Edits to a minibinder for a DUF1285 protein

The target is a DUF1285 domain-containing protein from Pseudomonadota: MAIAADGTWYHEGVPIKRTELWQLFAGILRREGDSEFYLVTPVEKCRVKVVLHPLIIIDFSSSVGTDGPQLSASLNAGGCFPVSADYPLKPESRAGGAAYIELPHGLTALCSRSAWYRLVDMADEAHSIVSHGSRFFLA

The starting design is a 68-residue minibinder: MHKSKEEEKKEIDEEIDRLIEELIRAKREGEKTGDEESIDEFVVKVFRRVFRKLFRLVHKLWKLEQSQ

In silico complex, binder last:
Amino acid sequence: MAIAADGTWYHEGVPIKRTELWQLFAGILRREGDSEFYLVTPVEKCRVKVVLHPLIIIDFSSSVGTDGPQLSASLNAGGCFPVSADYPLKPESRAGGAAYIELPHGLTALCSRSAWYRLVDMADEAHSIVSHGSRFFLA
Amino acid sequence: MHKSKEEEKKEIDEEIDRLIEELIRAKREGEKTGDEESIDEFVVKVFRRVFRKLFRLVHKLWKLEQSQ
Repeated sequence: MAIAADGTWYHEGVPIKRTELWQLFAGILRREGDSEFYLVTPVEKCRVKVVLHPLIIIDFSSSVGTDGPQLSASLNAGGCFPVSADYPLKPESRAGGAAYIELPHGLTALCSRSAWYRLVDMADEAHSIVSHGSRFFLA
Repeated sequence: MHKSKEEEKKEIDEEIDRLIEELIRAKREGEKTGDEESIDEFVVKVFRRVFRKLFRLVHKLWKLEQSQ
């Protein structure tokens, strides 16, 4: 089992194209203390080779709250996470650059190309994003 | 009597859907029972069987798509 840099899941070289199937696997994906990724089931752990990041940010949504801007990241595996001190954005220097978000269970999600362009359009002159009262640098 | 590629793909997709539902149910049952050895043996067999069949169907579907 492997996850390519573009977020595509593979089993023995065959892409898993069924969204519902690889999303199910993403829900049981964990990064363990050895820094390796596993599908964790009630019966066993199955190692997953992750080339870059296991998940992808497909979109951002924004609003203004009592503490200023509030940015939320939508993932390819489903769900949304607030861009915040608990789920920080960080620059990714490998593979052409972009930003990624830190998630529960030791997981991360890399901006898709379109999500990255939206993020850059929102950035200030210091190449940073303010969200949920914290500042995150994209470079 | 002969199935088209599209009809065969639809049947494989439907079987994958059924197996996904079975896996979700088995995951939920495994969370309820805890890790009792005798109780978990049926859950182990269900997970292994379902995974094996799922990946076999994923490979079969990919081969059908490559033949076009």

The site on the target includes a loop stretch from H11 to R18, a helical face bearing E20, L21, L24, F25 and I28, and a strand and loop from L39 to V43. The binder meets it with two helices. Every structure and outcome here is computed, and no binding has been measured. Each mutant is made from the working design, the best so far, and compared with it.

1. Q: In the binder's second helix, F51 packs against target F25 and T41, and E65 forms a salt bridge with target K17. Briefly: F51K+E65I and binding?
A: Impairs it, by prediction. K51 keeps F25 and pairs with target E44 but loses T41, while I65 has no steady partner. The new salt bridge apparently cannot make up for the lost ring and the old charge pair, though either edit could be responsible.

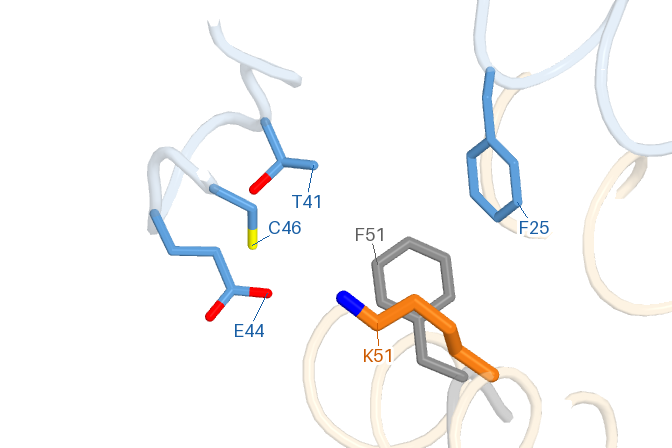
F51K beside target F25, T41, E44 and C46, with the old side chain gray, the new one orange and the target's residues blue. Dashes in these pictures mark polar contacts in a single prediction; the text counts only contacts that most of the models share.

2. Q: I20, in the first helix, rests on target E20 and L21, and F55, in the second, on target M1, H11 and F25. Does I20Y+F55H bind more tightly than the working design?
A: No, far less tightly by prediction, and no reliable binding arrangement emerges. Tyrosine may be too bulky at 20, or histidine too polar for the patch under 55.

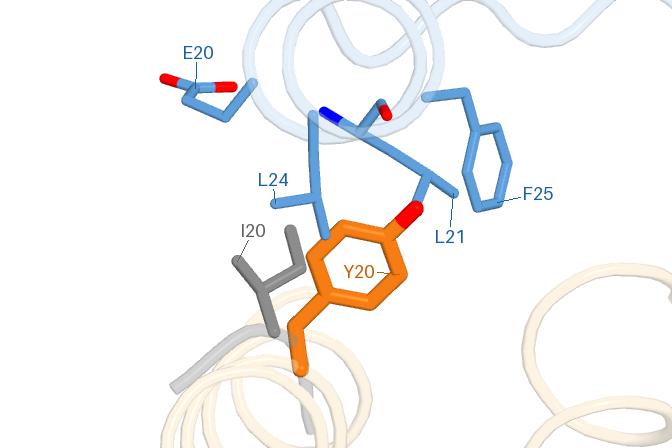
I20Y, laid onto the earlier design's pose, with target E20, L21, L24 and F25.

3. Q: I20M alone replaces the branched side chain over target E20 and L21 with a flexible one. Is this mutant a stronger or weaker binder?
A: Stronger, as modelled, and it becomes the working design. M20 keeps both contacts and also reaches target L24. It probably settles onto this helical face more easily than isoleucine.

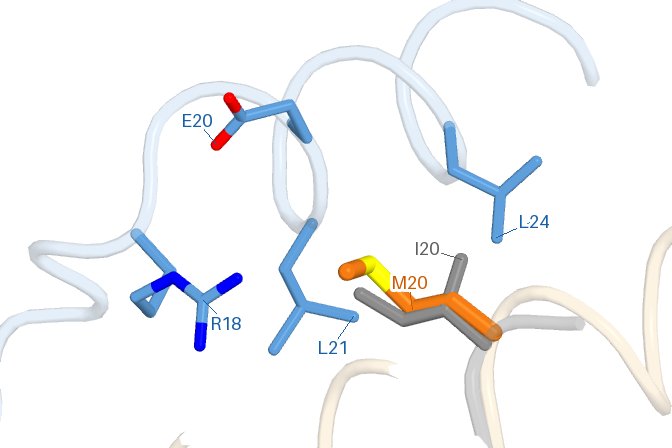
I20M with target R18, E20, L21 and L24.

4. Q: D13, in the first helix, holds target R18 through a salt bridge and a backbone hydrogen bond, while F51 lies on target F25 and T41. Would D13I+F51Q make the binder better?
A: Probably not; the prediction looks worse. I13 only grazes R18, and Q51 keeps F25 but loses T41. Removing a charge pair and shrinking a nonpolar contact could each contribute.

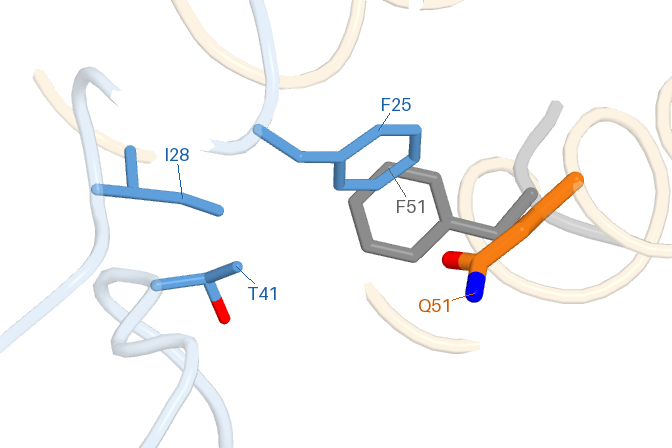
F51Q with target F25, I28 and T41.

5. Q: Binder D13 and E65 pair with target R18 and K17, respectively. What does D13N+E65K do to binding?
A: It is predicted to impair it severely, leaving no dependable pose. Asparagine removes one negative charge and lysine reverses the other, which likely suits these two positive target residues poorly.

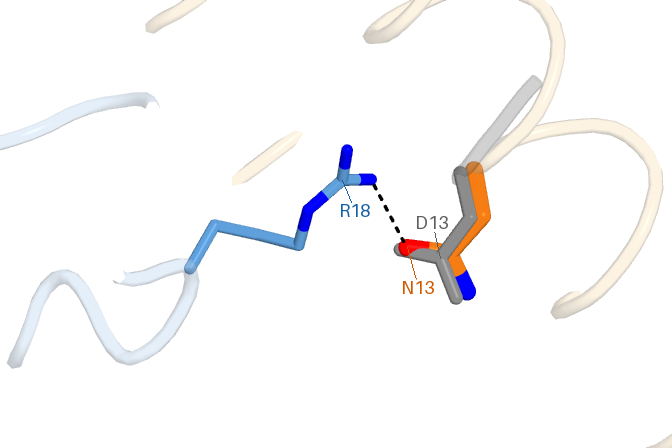
D13N with target R18.

6. Q: Near the end of the second helix, W62 covers target V14, P15 and K17, and E65 pairs with that same lysine. Does W62L+E65A bind more tightly?
A: No, much less tightly in the model, which cannot place the binder with confidence. Both side chains shrink, so this end of the helix plausibly loses its hold on the target loop.

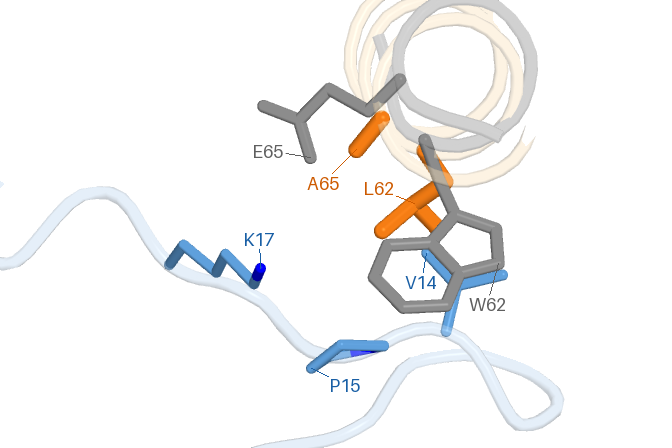
W62L+E65A, laid onto the earlier design's pose, with target V14, P15 and K17.

7. Q: K27, in the first helix, brushes target I28. H59, in the second, hydrogen-bonds to target H11, including its backbone, and rests on V14. Is K27L+H59Q stronger or weaker?
A: Neither; its predicted binding is about on par, and the working design stays. L27 packs against I28, while Q59 keeps V14 but loses the hydrogen bonds. Elsewhere, binder R48 gains a salt bridge to target E44, and E65 loses its own to K17. Gains and losses may cancel.

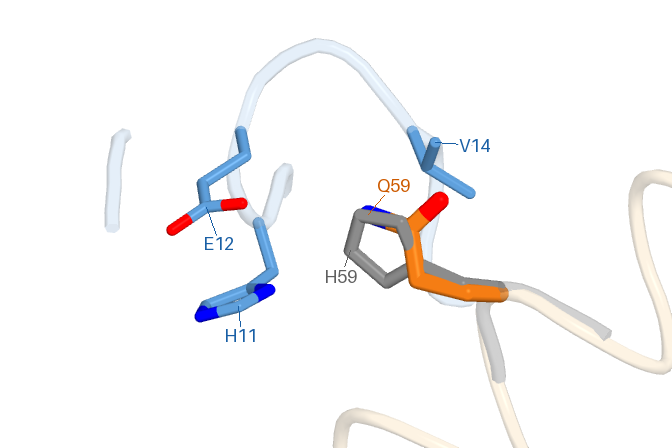
H59Q with target H11, E12 and V14.

8. Q: Would W62I alone, replacing the ring that spans target V14, P15 and K17, make the binder better?
A: Probably not; it looks far worse, with no credible predicted pose. This single edit isolates position 62. Together with the leucine mutant, it suggests that a smaller nonpolar side chain cannot replace tryptophan's broad, flat surface.

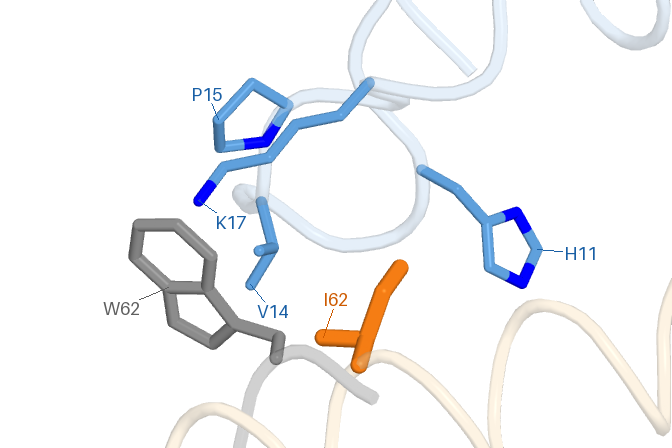
W62I with target H11, V14, P15 and K17.

9. Q: D13 bonds to target R18, and L54, in the second helix, touches target L21. How does D13E+L54Y affect binding?
A: It greatly impairs predicted binding, and the binder shifts. E13 keeps its charge but scarcely reaches R18. Y54 spreads over target I16, R18 and L21, while binder F47, F51 and W62 each lose a contact. The larger ring may displace the binder, or glutamate may be too long for aspartate's bonding geometry.

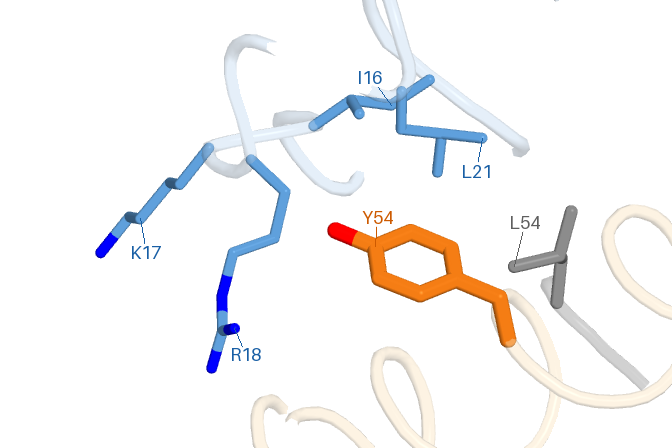
L54Y with target I16, K17, R18 and L21.

10. Q: Binder I24, in the first helix, leans on target L24. Does I24V bind more tightly?
A: No, about as tightly by prediction, and the edit is not kept. The shorter valine makes only a glancing contact with target L24, which suggests that this packing adds little.

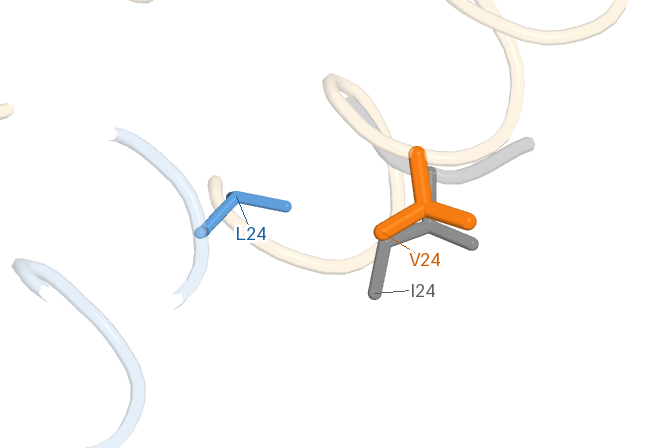
I24V with target L24.

11. Q: S38, in the binder's loop, has no steady target contact, and F51 sits on target F25 and T41. Is S38P+F51W stronger or weaker?
A: Stronger, as computed, and both edits join M20 in the working design. W51 keeps both partners and adds target L39 and C46, and binder F47 and R48 now pack against target V43. The larger ring may fill the space better. P38 still has no steady partner but could stiffen the loop, so neither edit gets sole credit.

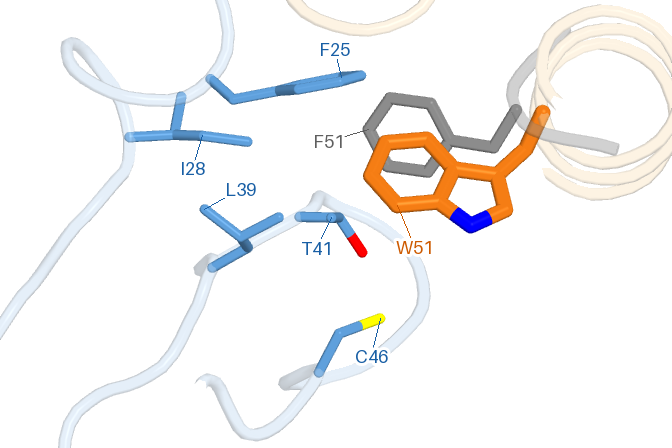
F51W with target F25, I28, L39, T41 and C46.

12. Q: M20 lies on target E20 and L21, while H59 bonds to target H11 and touches V14. Would M20E+H59I make the binder better?
A: Probably not; the prediction is much worse and yields no trustworthy pose. A glutamate at binder position 20 could repel the target's E20. Isoleucine cannot hydrogen-bond through its side chain, though the Q59 mutant lost those bonds without an overall decline.

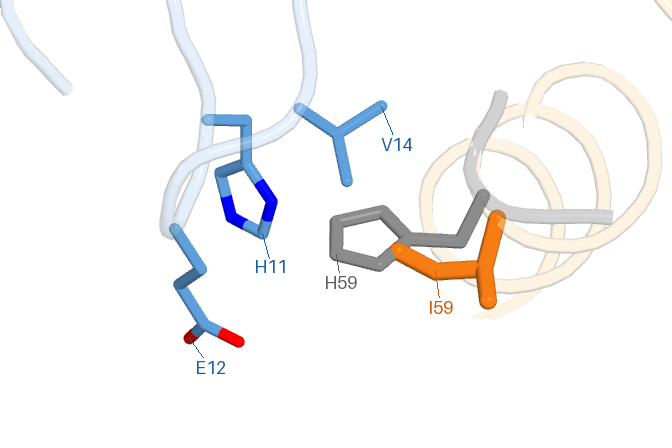
H59I, laid onto the earlier design's pose, with target H11, E12 and V14.

13. Q: M20 contacts target E20 and L21, and K27 now rests on target I28 and P42. Briefly: M20T+K27Q and binding?
A: Improves it, by prediction, and both edits are carried forward. T20 keeps the same partners. Q27 packs on target L24 and I28 and hydrogen-bonds to the backbone of V40. Binder L23 gains target L24 and F25, although W51 loses L39, T41 and C46. The new hydrogen bond and closer seating of the first helix may explain the gain, but the edits are not tested separately.

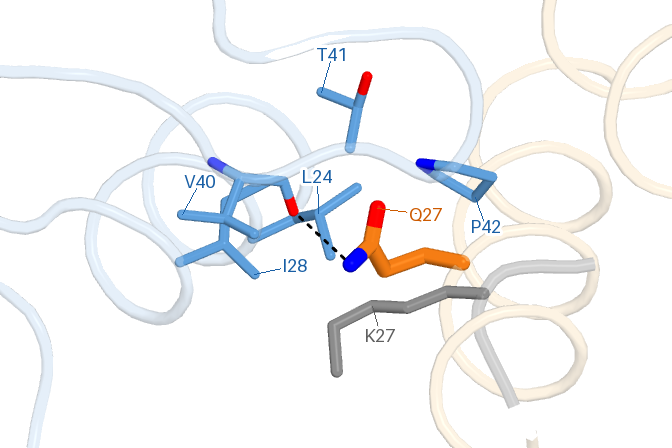
K27Q with target L24, I28, V40, T41 and P42.

14. Q: A26, in the first helix, just skims target P42, and W51 now lies against target M1 and F25. Does A26E+W51F bind more tightly?
A: No, far less tightly as modelled, with no convincing placement. Phenylalanine serves at 51 in earlier designs, so suspicion falls on a larger, charged residue crowding P42. The current design might also depend on tryptophan.

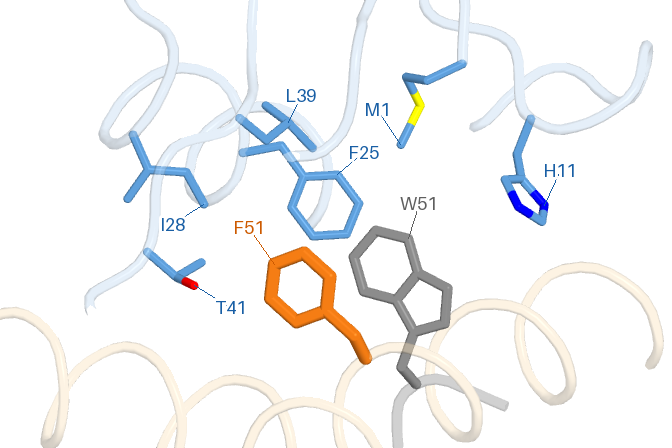
W51F with target M1, H11, F25, I28, L39 and T41.

15. Q: In the second helix, V44 packs against target V43, while V50 has no steady target contact. Is V44Y+V50A stronger or weaker?
A: Much weaker by prediction, and the binder moves. Y44 trades V43 for packing and a backbone hydrogen bond with target P42, and A50 remains without a partner. Binder T20, L23 and Q27 each lose a contact with the target's helix. Tyrosine may push the binder out of place, or alanine may loosen its internal packing.

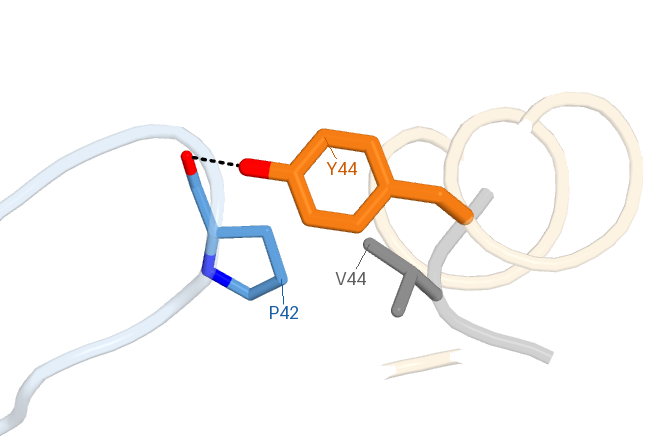
V44Y with target P42, the old binder laid onto the new pose.

16. Q: V58, in the second helix, only lightly touches target V14 and P15. Would V58M make the binder better?
A: Probably not; predicted binding looks far worse. M58 reaches target H11, I16 and L21, but the binder shifts. W51 gains contacts, while Q27 loses target L24 and I28, and L23 loses F25. The longer side chain seems to gain its own contacts by unseating the first helix.

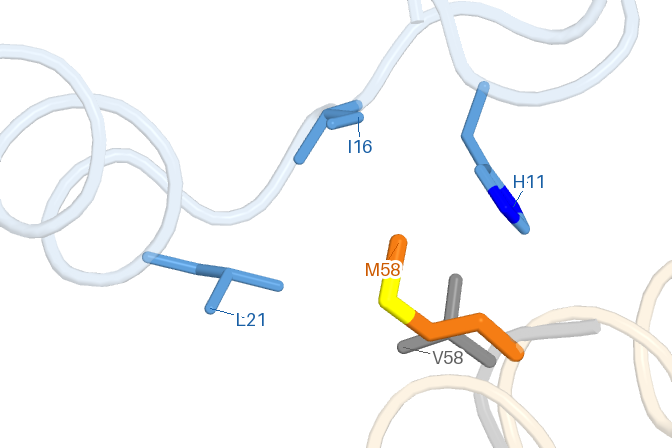
V58M with target H11, I16 and L21, the old binder laid onto the new pose.

The best design is mutant 13, which differs from the start by I20T+K27Q+S38P+F51W: MHKSKEEEKKEIDEEIDRLTEELIRAQREGEKTGDEEPIDEFVVKVFRRVWRKLFRLVHKLWKLEQSQ

Its modelled interface is confident, and it is predicted to bind far better than the starting design.

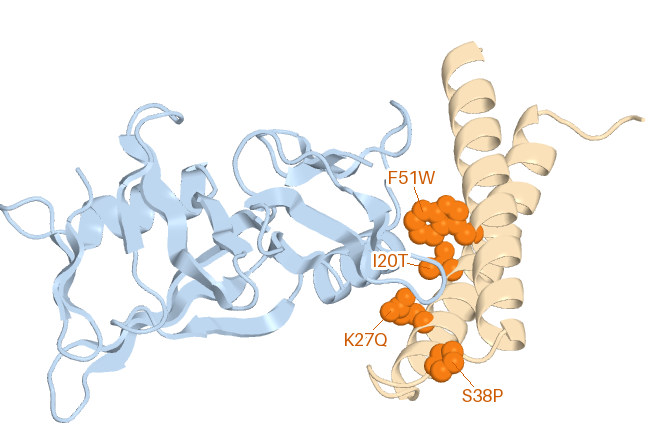
The whole final complex, with the target pale blue, the binder pale orange and the side chains that differ from the start as orange spheres.

What does this target want from a binder? The predictions favor an aromatic face on the second helix. The clearest case is W62 over target V14, P15 and K17. The best design also has F47 on target T41, P42 and V43, and W51 and F55 around target F25, while mutants with lysine or glutamine at 51 fare worse.

They favor acidic partners for the target's positive loop: binder D13 and D17 for R18, and, less certainly, E65 for K17. Every mutant replacing D13 declines, though always alongside another edit. H59 supplies hydrogen bonds to target H11, but glutamine is tolerated there in combination with L27. On the first helix, the predictions favor an uncharged, nonaromatic residue at 20, either methionine or threonine paired with a Q27 that reaches the backbone of target V40.

The clearest things to avoid are shrinking W62 to an aliphatic residue and lengthening V58 to methionine. Paired edits also caution against tyrosine at 20, 44 or 54 and glutamate at 20 or 26. Extra contacts appear to help only when both helices stay seated.